The target is phosphoribosylformylglycinamidine synthase subunit PurS from Dadabacteria bacterium.

Target sequence: MKQFSVKIEVKLKPVVLDPQGKAVLNALSGLGFSGVSDARVGKIVELTMEGASADEVGRKADEMCRKLLSNPVIEDSSVEITEK

Starting nanobody, numbered sequentially: DVQLVESGGGLVQAGGSLRVSCAASGRTSRLGEYGWFRQAPGKEREFVAAINRYTLSTYYADSVKGRFTISRDSAKNTVYLQMNSLKPEDTAVYYCAADKKARLSGYDIAEHYSYWGQGTQVTVSS

The predicted pose of the binder on its target:
Amino acid sequence: MKQFSVKIEVKLKPVVLDPQGKAVLNALSGLGFSGVSDARVGKIVELTMEGASADEVGRKADEMCRKLLSNPVIEDSSVEITEK
Amino acid sequence: DVQLVESGGGLVQAGGSLRVSCAASGRTSRLGEYGWFRQAPGKEREFVAAINRYTLSTYYADSVKGRFTISRDSAKNTVYLQMNSLKPEDTAVYYCAADKKARLSGYDIAEHYSYWGQGTQVTVSS
């Protein structure tokens, strides 16, 4: 069995309002940072997985996204896999 | 690193078929998604097709859906674009692209792809 680093990014779809992003934008303005016109906040989930191949690990990672790590109605996800 | 080389372009009559190939070499085990884009003279580069390595899902621009098929031969590290029922408006330089991230959305955005081939010319005559 091989080891893989799995990086999963989860972001709200562009059409979905991002209250956390708006809060960050307001806070940055309040601290005196200018020139920031938008902010959006996402998640990164990093896993160490064992598997026979990157293809096997990738299929499992996609299933994890669908079942737990993202809500496909309001979020987009991406998967990046690197063998250790 | 990763290099992509397209081949198989040429001149074909309208209604004809052509298959272009993209050979990937180098650290290809890191790639999660492949795409085809095209650019006609004086026009912006546009999305044609993409394939997700892990889910095996395929995606197509509306203008080519039903006529073009993207596929991948993992043993040869080669991605294909089978183009059927070709029209003069399909005339363009076709570019192969790849990226480490496999995306559920945004696969049609050229800026999301880190690796690009040099392109192969496809010309469809009337």

All structures and binding effects here are predictions from computer-modelled interfaces, not measurements.

## Step 1: Arg103Asp

Binder Arg103, in CDR3, only grazes target Ser77 and Ser78. Is Arg103Asp favourable compared with the starting design, our reference?

Prediction: No, highly unfavourable. The variant has no reliable modelled pose. The target strand here carries Glu75, Asp76 and Glu80, which may repel an added negative charge.

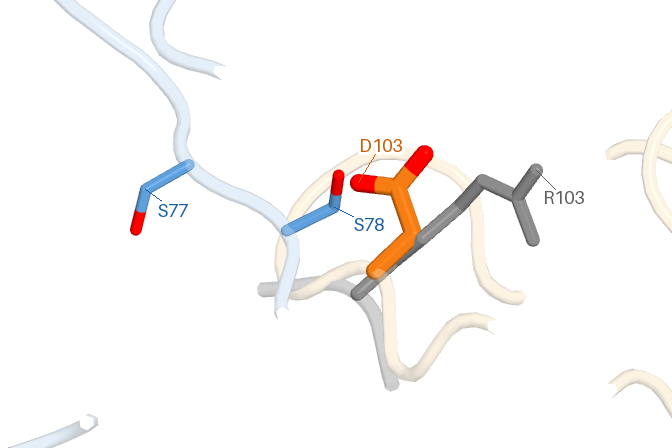
Arg103Asp beside target Ser77 and Ser78, with the old side chain gray, the new one orange and target residues blue. Dashes in these pictures mark polar contacts in a single prediction; the discussion ignores those that don't recur across predictions.

## Step 2: Lys100Arg

Binder Lys100, in CDR3, rests against target Glu80. Any binding benefit from Lys100Arg?

Prediction: No benefit, no harm. Arginine adds a salt bridge to Glu80 and a hydrogen bond to target Thr82, but these apparently count for little. Lys100 stays.

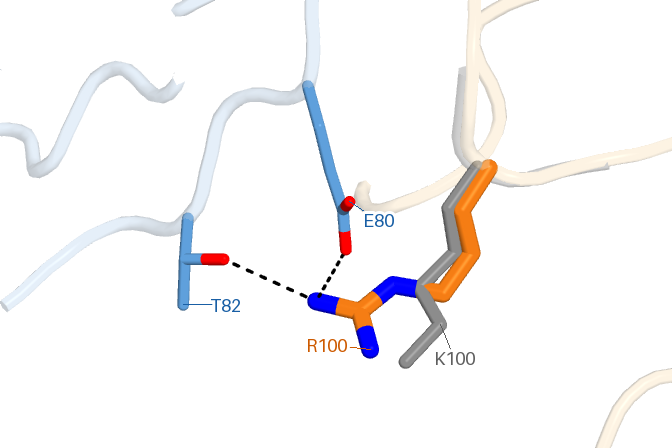
Lys100Arg with target Glu80 and Thr82.

## Step 3: Ala102Pro

Binder Ala102, in CDR3, shares a backbone hydrogen bond with target Val79. Does Ala102Pro bind better or worse than the reference?

Prediction: Much worse, and no dependable pose emerges. Proline lacks a backbone NH and restricts the chain, so it probably disrupts pairing with the target strand.

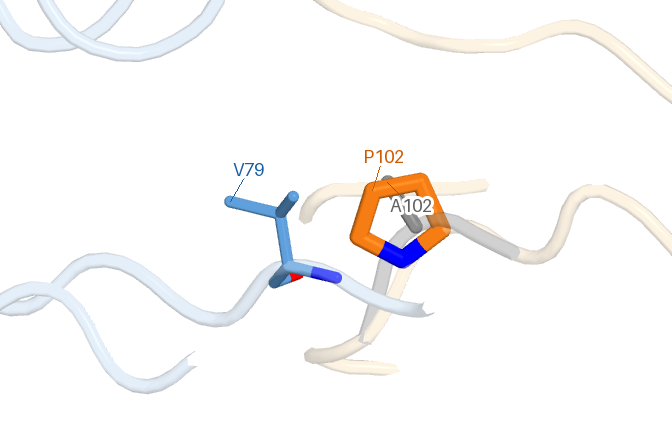
Ala102Pro laid onto the earlier design's pose, beside target Val79.

## Step 4: Thr55Ala and Arg103Phe

Binder Thr55, in CDR2, lies against target Asp62, while Arg103 skims Ser77 and Ser78. Are Thr55Ala and Arg103Phe favourable together?

Prediction: No, unfavourable. Phe103 packs against Ser78, and binder Leu104 and Ser105 gain contacts, but Ala55 loses touch with the target. Salt bridges from binder Arg53 to target Asp55 and binder Lys101 to target Glu9 also disappear. These losses may outweigh the gains, though neither edit can be blamed individually.

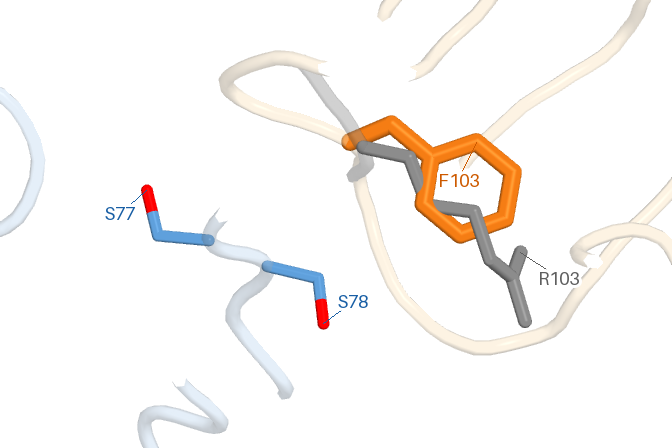
Arg103Phe with target Ser77 and Ser78.

## Step 5: Lys101Arg and Gly106Asn

In CDR3, binder Lys101 forms a salt bridge with target Glu9, and Gly106 has no lasting contact. Any benefit from Lys101Arg with Gly106Asn?

Prediction: Yes, a predicted benefit, and both edits enter the reference. Arg101 keeps the bridge and leans on target Ser78, despite nearing the positive target Lys7. Asn106 hydrogen-bonds to target Asp76. Either new contact could account for the gain.

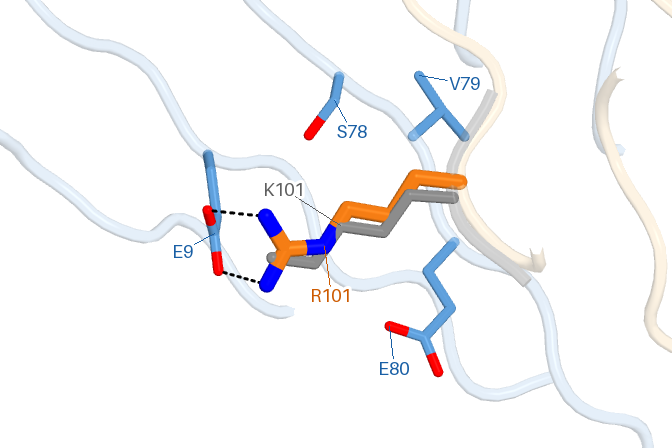
Lys101Arg with target Glu9, Ser78, Val79 and Glu80.

## Step 6: Arg103Asn and Ser105Arg

Binder Arg103 brushes target Ser77 and Ser78, and Ser105, also in CDR3, hydrogen-bonds to target Asp76. Do Arg103Asn and Ser105Arg strengthen or weaken binding?

Prediction: Modelled binding drops sharply. Asn103 sits against Ser78 and Arg105 forms a salt bridge with Asp76, so the contacts do not explain the drop. A long cation may fit poorly near target Lys11 and Lys13, but the edits' effects cannot be separated.

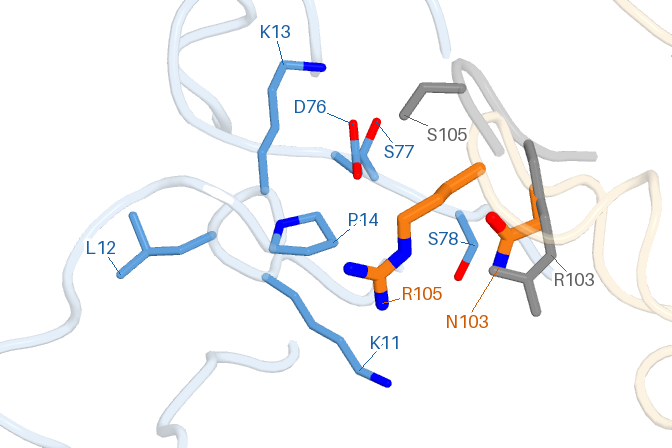
Ser105Arg and Arg103Asn with target Lys11, Lys13, Asp76, Ser77 and Ser78.

## Step 7: Leu104Phe

Binder Leu104, in CDR3, touches target Asp62 and shares a backbone hydrogen bond with target Ser77. Is Leu104Phe a favourable change?

Prediction: No, unfavourable. The ring contacts target Asp62, Ser77 and Val79, and binder Arg101 gains contacts, but the backbone bond is lost. The extra bulk may push CDR3 away from the strand.

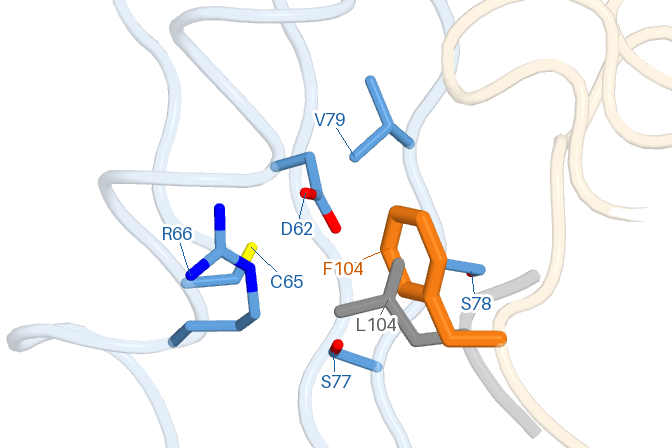
Leu104Phe among target Asp62, Cys65, Arg66, Ser77 and Val79.

## Step 8: Ser105Lys

Binder Ser105 makes a hydrogen bond to target Asp76. Any benefit from Ser105Lys?

Prediction: None. It is a severe liability, leaving the pose uncertain. Together with step 6, this suggests that the site suits a small hydrogen-bonding group over a long cation, perhaps because target Lys13 is close.

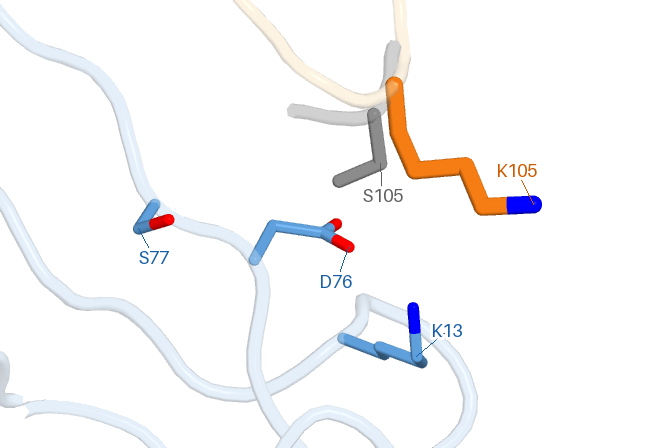
Ser105Lys near target Lys13, Asp76 and Ser77.

## Step 9: Arg53His

Binder Arg53, in CDR2, forms a salt bridge with target Asp55. Does Arg53His bind better or worse?

Prediction: Neither; expected binding is about the same. Histidine hydrogen-bonds to Asp55, which seems an adequate substitute for the bridge. The reference keeps Arg53.

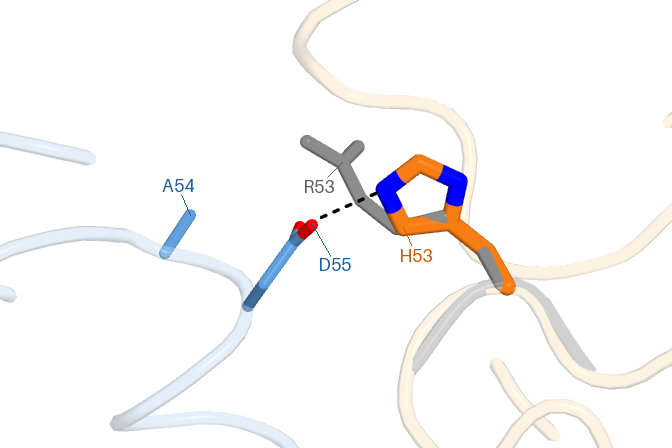
Arg53His with target Ala54 and Asp55.

## Step 10: Asn106Tyr

Binder Asn106 hydrogen-bonds to target Asp76. Is Asn106Tyr favourable for binding?

Prediction: No, unfavourable. Tyrosine lies against target Pro14 and Asp76 but gives up the hydrogen bond. The polar contact is probably worth more here than added surface.

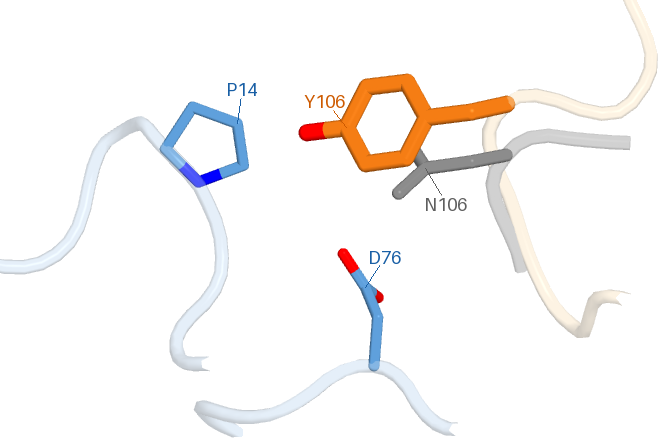
Asn106Tyr with target Pro14 and Asp76.

## Step 11: Ala102Asp and Leu104Ile

Binder Ala102 and Leu104 make backbone bonds to target Val79 and Ser77 respectively, and Leu104 also meets Asp62. Any benefit from Ala102Asp with Leu104Ile?

Prediction: None. The pair is a major liability, with no trustworthy pose. Asp102 might be repelled by target Asp62, or isoleucine's branching might crowd the paired backbones. Either or both could be responsible.

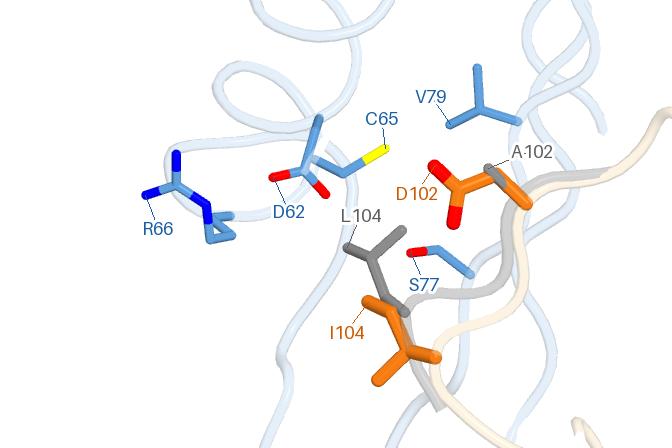
Leu104Ile and Ala102Asp near target Asp62, Cys65, Arg66, Ser77 and Val79.

## Step 12: Arg53Gln and Arg103Ile

Binder Arg53 pairs with the charge of target Asp55, and Arg103 lightly touches Ser77 and Ser78. Do Arg53Gln and Arg103Ile improve or reduce binding?

Prediction: Computed binding falls steeply, and the placement is unreliable, leaving no contacts to explain why. Step 9 suggests that the positive charge at 53 is dispensable, but glutamine need not substitute as histidine does, so neither edit is cleared.

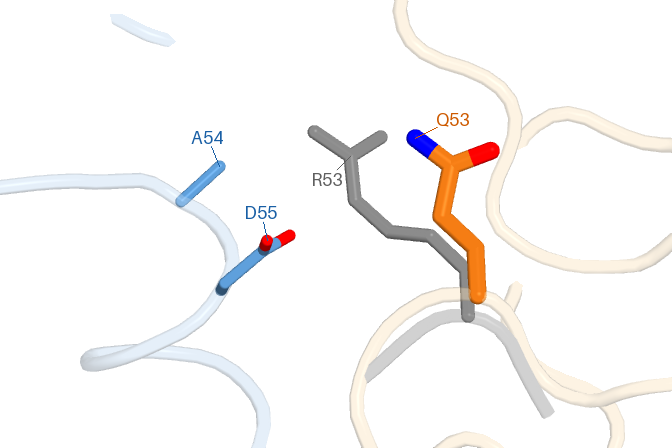
Arg53Gln near target Ala54 and Asp55.

## Step 13: Arg103His

Binder Arg103 still has only glancing contact with target Ser77 and Ser78. Is Arg103His favourable on its own?

Prediction: Yes, favourable, and it joins the reference. His103 settles against Ser78. Binder Leu104 gains packing with target Cys65 and binder Asn106 with target Asp76, although Arg101 loses its bridge to Glu9. Phenylalanine and asparagine also reached Ser78 in pairs that fared worse, so the benefit may lie in how this compact polar ring seats the whole loop.

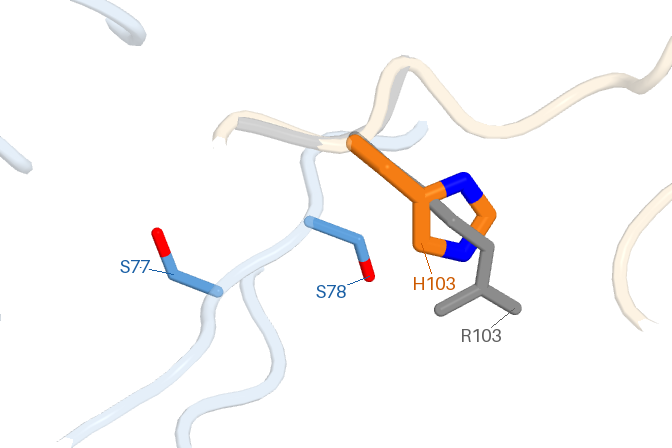
Arg103His with target Ser77 and Ser78.

## Step 14: Arg30Lys

In the reference, binder Arg30 of CDR1 forms a salt bridge with target Glu80 and a hydrogen bond with Thr82. Any benefit from Arg30Lys?

Prediction: No benefit, no harm. Lysine holds neither contact. As in step 2, bonds to Glu80 and Thr82 appear to matter little. Arg30 stays.

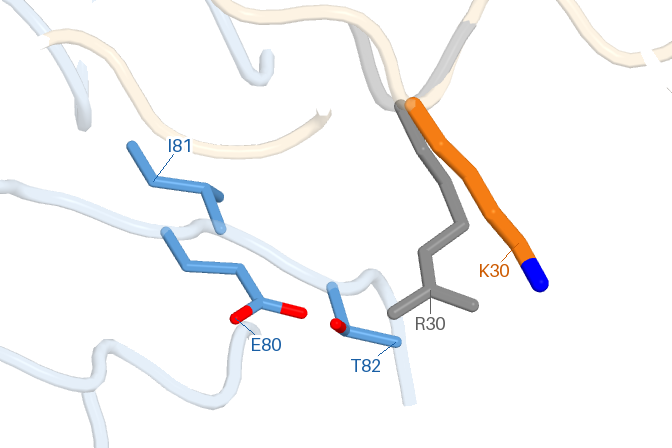
Arg30Lys near target Glu80, Ile81 and Thr82.

## Step 15: Ala102Tyr

Binder Ala102 meets the target through its backbone bond to Val79. Does Ala102Tyr bind better or worse than the reference?

Prediction: Better; modelled binding improves, and the edit is kept. Tyrosine preserves that bond, packs against target Asp62 and Val79, and hydrogen-bonds to the backbone of target Gly58 and Asp62. Binder Tyr54 and Arg101 gain packing, while Leu104 leaves Asp62. The ring probably fills space between helix and strand without proline's backbone restriction or aspartate's charge.

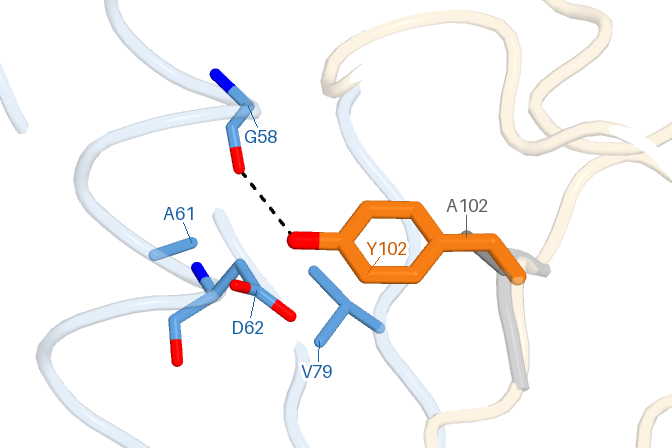
Ala102Tyr with target Gly58, Ala61, Asp62 and Val79.

## Step 16: Tyr54Trp and Thr55Asp

In CDR2, binder Tyr54 covers target Ala54, Asp55, Gly58 and Ile81, while binder Thr55 touches target Arg59 and Asp62. Are Tyr54Trp and Thr55Asp favourable together?

Prediction: No, highly unfavourable. Trp54 retains only Ala54 and Ile81, and the binder's new Asp55 sits near the like-charged target Asp62. Binder Arg53 loses its salt bridge, though Tyr102 gains a hydrogen bond to Asp62. Repulsion and poorer packing may both contribute.

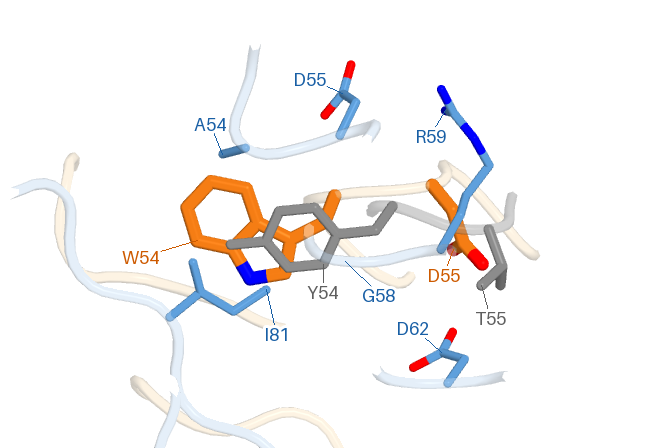
Tyr54Trp and Thr55Asp with target Ala54, Asp55, Gly58, Arg59, Asp62 and Ile81.

## What this target wants

The best design is the reference after step 15, carrying Lys101Arg, Ala102Tyr, Arg103His and Gly106Asn. It has a confidently modelled interface and is predicted to bind far better than the start.

Final sequence: DVQLVESGGGLVQAGGSLRVSCAASGRTSRLGEYGWFRQAPGKEREFVAAINRYTLSTYYADSVKGRFTISRDSAKNTVYLQMNSLKPEDTAVYYCAADKRYHLSNYDIAEHYSYWGQGTQVTVSS

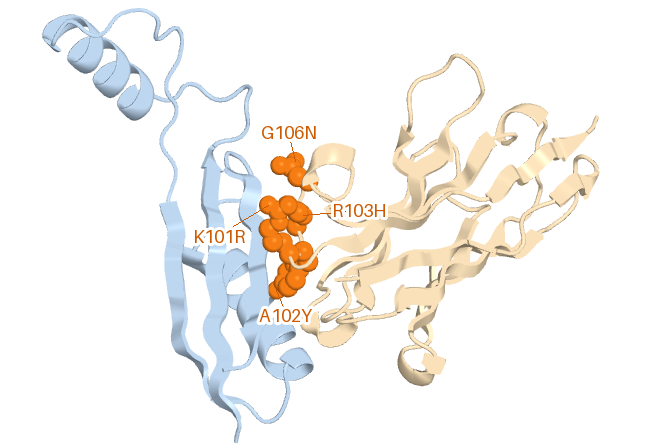
The final complex, with the target pale blue, the binder pale orange and side chains that differ from the start as orange spheres.

The predictions favour a CDR3 paired with the target strand, through backbone bonds from binder 102 to Val79 and binder 104 to Ser77. They prefer tyrosine at 102, reaching the helix, histidine at 103 against Ser78, and leucine at 104 against Cys65 and Arg66. Small polar residues, Ser105 and Asn106, suit target Asp76. Arg101 packs along the strand, though its benefit appears only together with Asn106.

In CDR2, the predictions favour keeping Tyr54 and Thr55 on the helix, with arginine or histidine at 53 for target Asp55. Binder positions 30 and 100 accept either lysine or arginine.

They disfavour proline at 102, long cations at 105, and aromatic replacements at 104 or 106 that cost a hydrogen bond. Added aspartate also looks risky on this acidic face, on its own at 103 and within paired edits at 55 and 102.